The target is a helix-turn-helix (HTH) domain-containing protein from Eubacteriales. Its binding site spans a helical face rich in charged and polar side chains, together with the neighbouring strands and loops. The binder is a helical miniprotein of 93 residues. All structures and binding effects described here are predicted by computation, not measured in the laboratory.

Target sequence: MTICRWFWMWQTADELLAGVEHTETKAEQAEKLILDLLADGKQMLSADIDKAAAQRGISARTVRTAKQSLGNKLISERSGTQWLLSLKTE

Starting binder sequence: SKEEVVDELAEDQIEIIGLEKKEIPIEEFGNSLQNFMMDVFDRLGDLSEEKQKKIEKAFEEAKDEYEKAGKTAEDAKKVIKKVAEKVKKIINS

A model of the two together, with the target as the first chain:
């Protein structure tokens, strides 16, 4: 009885199926990008975040959705017509 | 035109906020208004300080109006459209 050999085969297939089921949306990609760009207390212009997203094929509308999802974690400071974004410290 | 930009941004924000919900908490709507205002200032970067302050006040009033309303997605859409009209009047003043 070689049940262990079949378990390894099932584990591999299950792992591949799980990967396919967890396709990341553009909005999730945008949220991760914003978090990465603003990591370690960094501050960036909102327009520069939009540019970085565009370089990755993420539309400005998708970035707006991600900004909405981040909610209160995202701090905005206005300087004239420009906005500096940073992440809230705990 | 600047008016078309404001209408475009308002419609985008309505789509983001109202697609899947019947009710929208005041905190979530407040964040949506903040994001809308950021986009308005970012796209209309030649506004005078006087107009900027009037626009900020219009958005603050919109948040207060929503806070007193029933907090439905329909109320949120109405408030966003209303503030968009106020912004267009301010930029043309």

Every substitution is made in the binder, and each variant is compared with the current lead, initially the starting design.

## Variant 1: D12F and L44V

In binder helix 1, D12 forms a salt bridge with target R64, while L44 in helix 2 has no stable target contact. Given D12F and L44V, the binder is predicted to bind worse. The variant cannot be placed reliably on the target. Losing the charge pair is a plausible cause, although L44V may contribute.

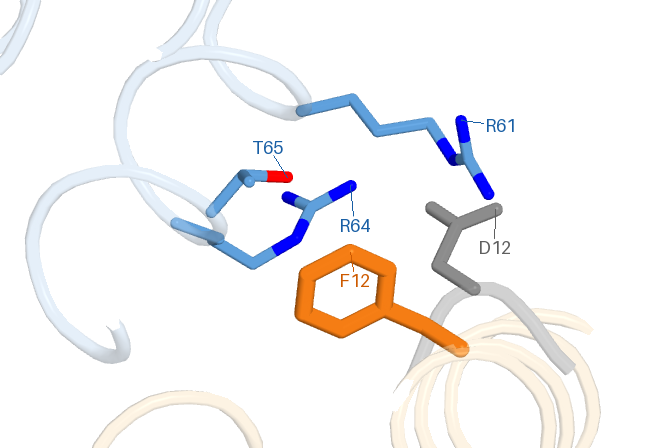
D12F near target R61, R64 and T65, with the old side chain gray, the new one orange and target residues blue. Here and below, any dashes link polar atoms that lie close in one sampled model; some don't hold up in repeat predictions, and the text doesn't count them.

## Variant 2: D12I and F41Y

D12I replaces the same aspartate, and F41Y alters a helix 2 ring that rests against target R78, T81 and W83. Predicted binding is weaker than that of the current lead, and no dependable arrangement emerges. Isoleucine cannot pair with R64, and tyrosine's hydroxyl may fit poorly, but these effects cannot be separated.

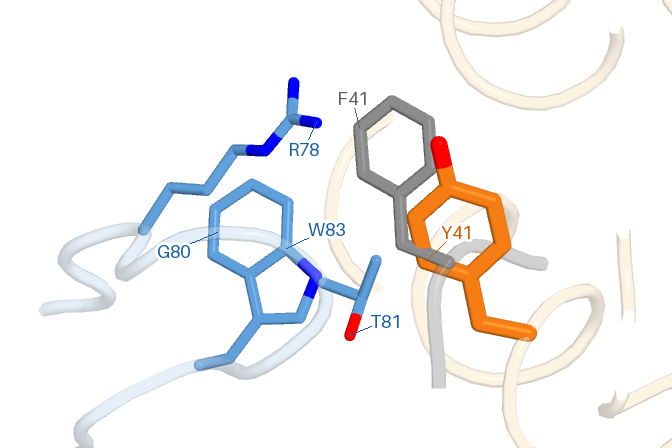
F41Y beside target R78, G80, T81 and W83.

## Variant 3: E56I

E56, in binder helix 3, forms a salt bridge with target R78. The E56I variant is predicted to bind better, and it becomes the current lead. Isoleucine lies against R78, while binder D42 gains a hydrogen bond to target S46 and binder Q52 meets target T81. Arginine has a hydrocarbon stem as well as a charged tip, and nonpolar contact appears to serve better here than charge pairing.

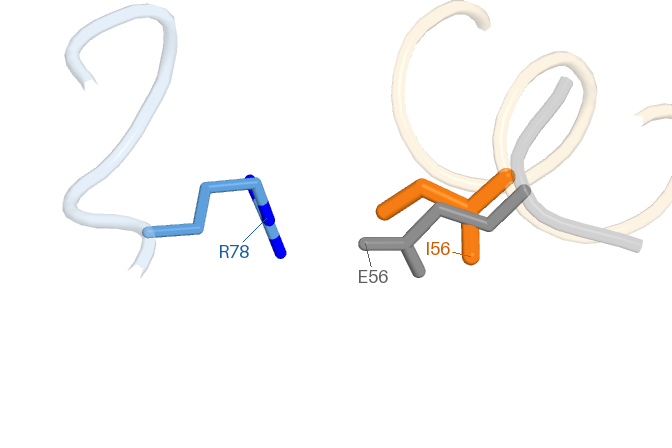
E56I beside target R78.

## Variant 4: I16Q, Q34N and L47K

Binder I16, in helix 1, nestles against target R64, T65 and Q68. Q34, in helix 2, hydrogen-bonds to target S76 and contacts W83, and loop residue L47 grazes target T81. The predicted result of I16Q, Q34N and L47K is a large loss of affinity, with no reliable placement. Greater polarity at 16 or shorter reach at 34 could be responsible, but no substitution is isolated.

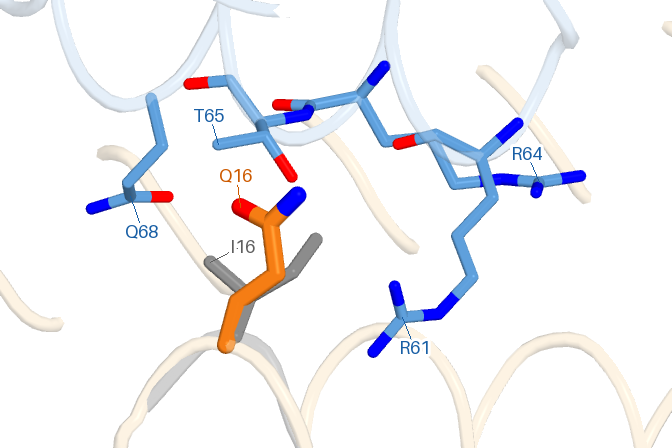
I16Q, overlaid on the earlier design's pose, with target R61, R64, T65 and Q68.

## Variant 5: I16Q and I56Y

I16Q is now paired with I56Y, which replaces the isoleucine lying against target R78. Against the current lead, the pair is predicted to make a far poorer binder, whose position on the target is uncertain. The recurrence of I16Q suggests that position 16 needs a nonpolar side chain, though the bulk of tyrosine at 56 may also matter.

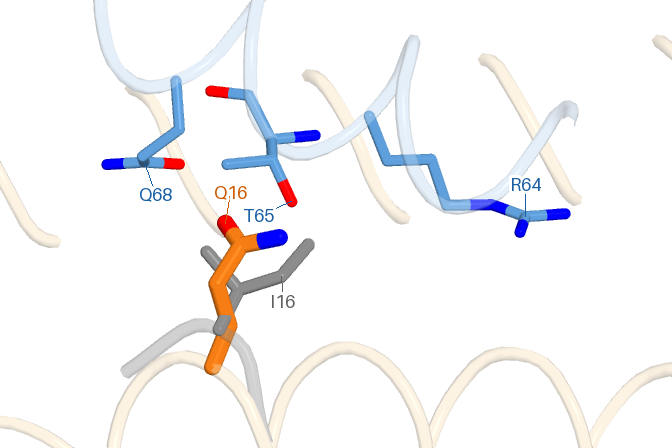
I16Q, overlaid on the earlier design's pose, with target R64, T65 and Q68.

## Variant 6: F41L

Binder F41 contacts target R78, T81 and W83. With F41L alone, the binder is expected to bind far worse, and no trustworthy complex is obtained. Hydrophobicity is evidently not sufficient: the shorter, branched leucine may fail to reach across this surface.

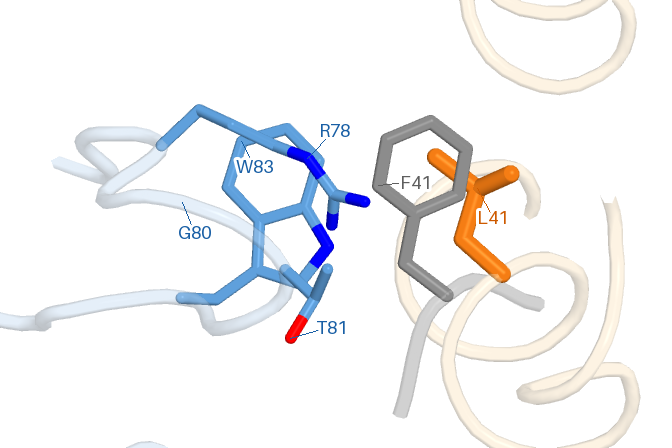
F41L beside target R78, G80, T81 and W83.

## Variant 7: I16Y and F41D

I16Y and F41D replace the side chains lying against target R64 and W83, respectively. The modelled binding is much weaker than that of the current lead, and the binding geometry is unresolved. Tyrosine may crowd the target helix, while aspartate puts a short, charged group where a ring was. Either could account for the loss.

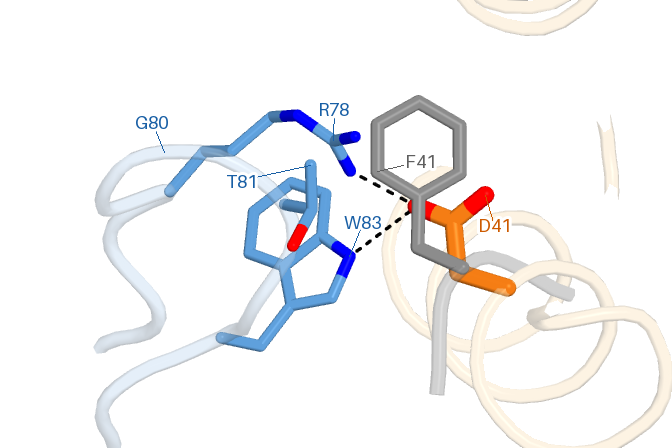
F41D beside target R78, G80, T81 and W83.

## Variant 8: D42N

D42, in binder helix 2, hydrogen-bonds to target S46 but lies near the similarly charged target D50. The D42N variant is computed to bind worse. Asparagine keeps the hydrogen bond and removes the apparent repulsion, so the contacts do not explain the result.

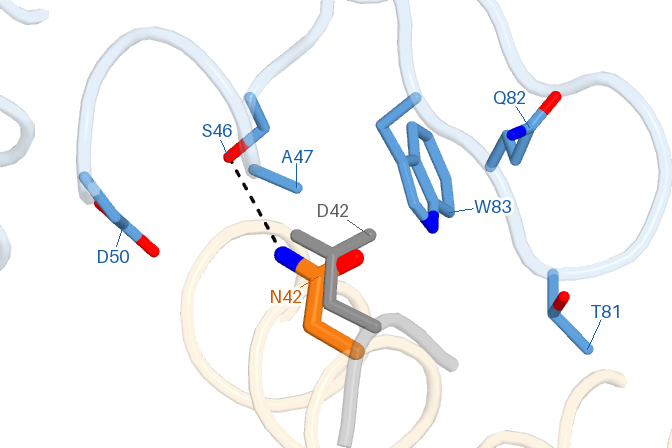
D42N among target S46, A47, D50, T81, Q82 and W83.

## Variant 9: M38L

M38, in binder helix 2, lies across target W83 and L85. The expected effect of M38L is a steep drop in affinity, and the variant finds no well-defined position. Methionine's flexible, unbranched chain presumably follows this strand surface in a way that leucine cannot.

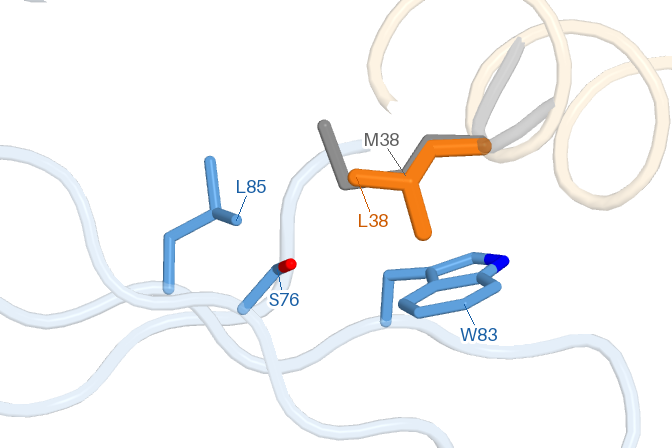
M38L, overlaid on the earlier design's pose, with target S76, W83 and L85.

## Variant 10: I17L, F41M and E85D

Binder I17 (helix 1) and E85 (helix 4) make no lasting target contact, whereas F41 meets target R78, T81 and W83. Together, I17L, F41M and E85D are predicted to give a better binder, and all are carried forward.

M41 retains contact with R78 and W83, L17 brushes target Q68, and D85 stays off the interface. Binder Q34 loses contact with target W83, binder Q52 leaves target T81, and binder D42 no longer sits close to target D50. Methionine may supply the reach that leucine lacked, but the gain cannot be assigned to any one substitution.

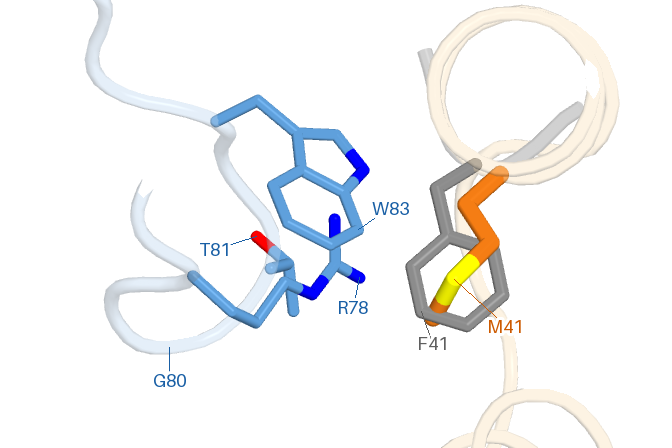
F41M beside target R78, G80, T81 and W83.

## Variant 11: L17F

Binder L17 makes only glancing contact with target Q68. Given L17F, the binder is predicted to bind much worse, and its placement becomes unreliable. So slight a contact hardly explains the loss, though the larger ring may disturb the binder's own helix packing.

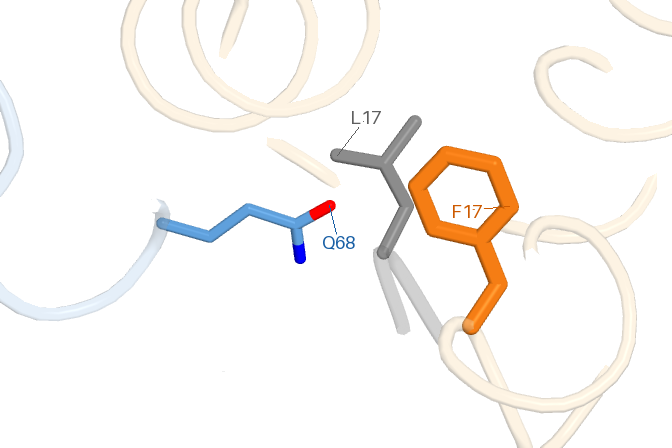
L17F near target Q68.

## Variant 12: Q52M

Q52, in binder helix 3, hydrogen-bonds to target R78. For Q52M, computed binding is on par with that of the current lead, which is retained. Methionine settles against target G80 and T81, and binder I56 regains contact with target R78. The added nonpolar contact seems to offset the lost hydrogen bond.

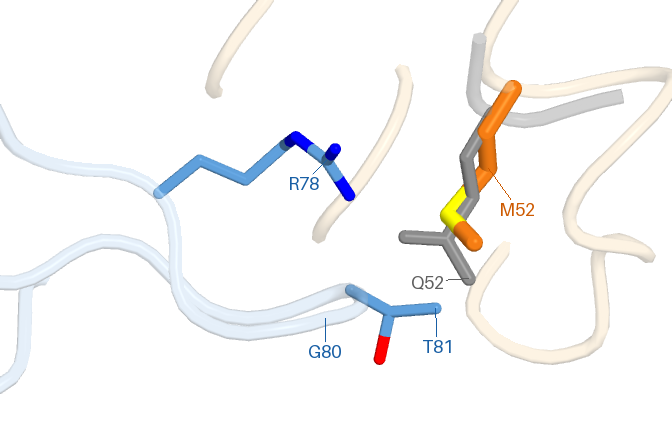
Q52M beside target R78, G80 and T81.

## Variant 13: L9I and D42N

Binder L9, in helix 1, skims target R64, and D42 now only lightly contacts target S46, A47, R78 and W83. The variant carrying L9I and D42N is expected to bind better, and it becomes the current lead.

I9 sits firmly against R64, while N42 remains peripheral. Binder D39 gains a salt bridge to target K67, and binder M41 and L47 engage target T81, although binder M38 loses contact with target S76. Because D42N alone was unfavourable, L9I is the more plausible contributor, but the background has changed since that comparison.

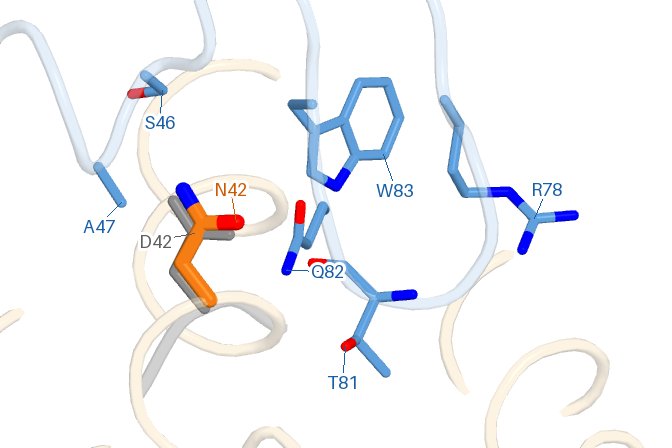
D42N among target S46, A47, R78, T81, Q82 and W83.

## Variant 14: Q34K and Q52L

In the current lead, Q34 hydrogen-bonds to target S76 and contacts W83, while Q52 hydrogen-bonds to target R78 and contacts G80 and T81. Q34K with Q52L points to a large predicted loss of affinity, with no dependable complex. Since position 52 tolerated methionine, suspicion falls on placing lysine against an already basic target surface, although leucine's branching could also be at fault.

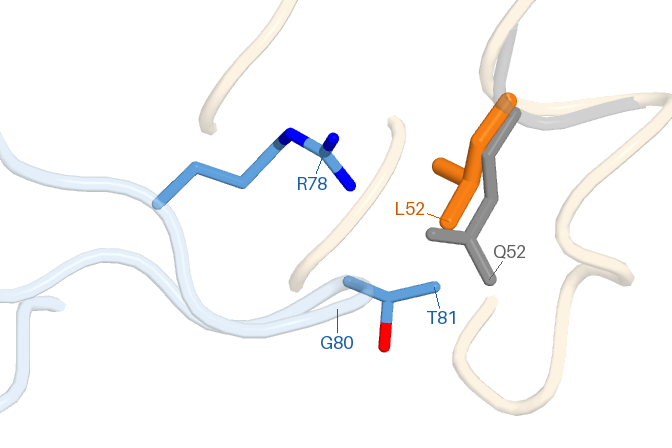
Q52L, overlaid on the earlier design's pose, with target R78, G80 and T81.

## Variant 15: E28H

E28, in binder helix 2, is linked to target Q68 by a backbone hydrogen bond. Against the current lead, E28H is predicted to leave binding essentially unchanged, and it is not adopted. Histidine keeps that link and adds hydrogen bonding and packing with Q68. These may do no more than repay the cost of removing water from the polar groups.

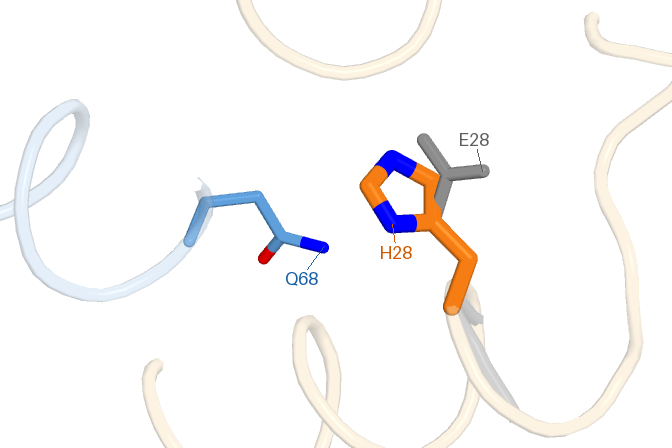
E28H beside target Q68.

## Variant 16: D46E and A76L

Neither binder D46, in a loop, nor A76, in helix 4, contacts the target consistently. With D46E and A76L, the binder is predicted to bind far worse. Both new residues remain off the interface, and binder M38 gains contact with target S46. The contacts do not explain the loss, which may arise within the binder's fold.

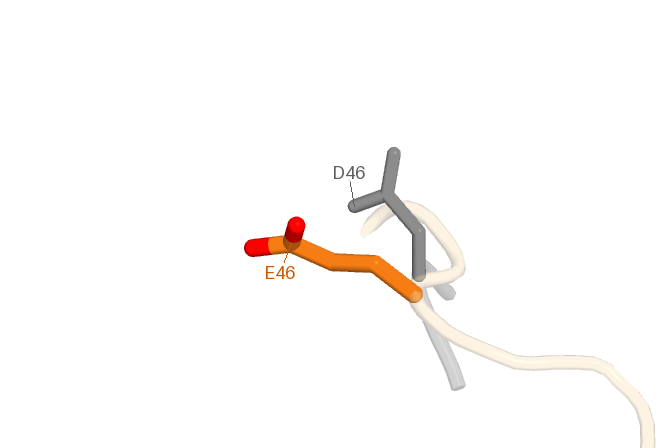
D46E, with no target residue close enough to be drawn.

## The final design and the target's preferences

The best design is variant 13, which carries L9I, I17L, F41M, D42N, E56I and E85D. It is predicted to bind far better than the starting design, through a confidently modelled interface.

Final binder sequence: SKEEVVDEIAEDQIEILGLEKKEIPIEEFGNSLQNFMMDVMNRLGDLSEEKQKKIIKAFEEAKDEYEKAGKTAEDAKKVIKKVADKVKKIINS

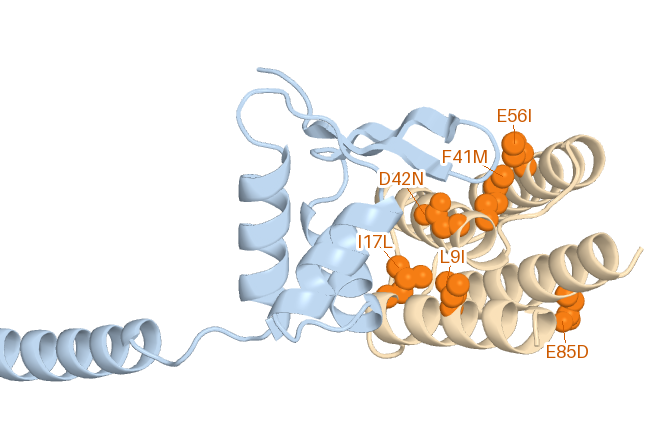
The final complex, with the target pale blue, the binder pale orange and side chains that differ from the start shown as orange spheres.

On the target's helical face, the predictions favour nonpolar contact bordered by acidic partners. Binder I9 and I16 lie against target R64, while binder D12, E15 and D39 form salt bridges with target R64, R61 and K67, respectively. On the strands, they favour long, adaptable hydrophobic side chains: binder M37, M38 and M41 cover target W83, and binder I56 outperforms glutamate against target R78. Glutamine at binder position 34 supplies a hydrogen bond to target S76, while position 52 accepts glutamine or methionine and position 28 glutamate or histidine.

The predictions argue most clearly against leucine at binder positions 38 and 41 and phenylalanine at 17. Replacing D12, I16 or Q34 also appears risky, although each was changed only alongside other residues. Positions away from the interface cannot be assumed to be free, and neither an added contact nor the removal of an apparent repulsion guarantees better predicted binding.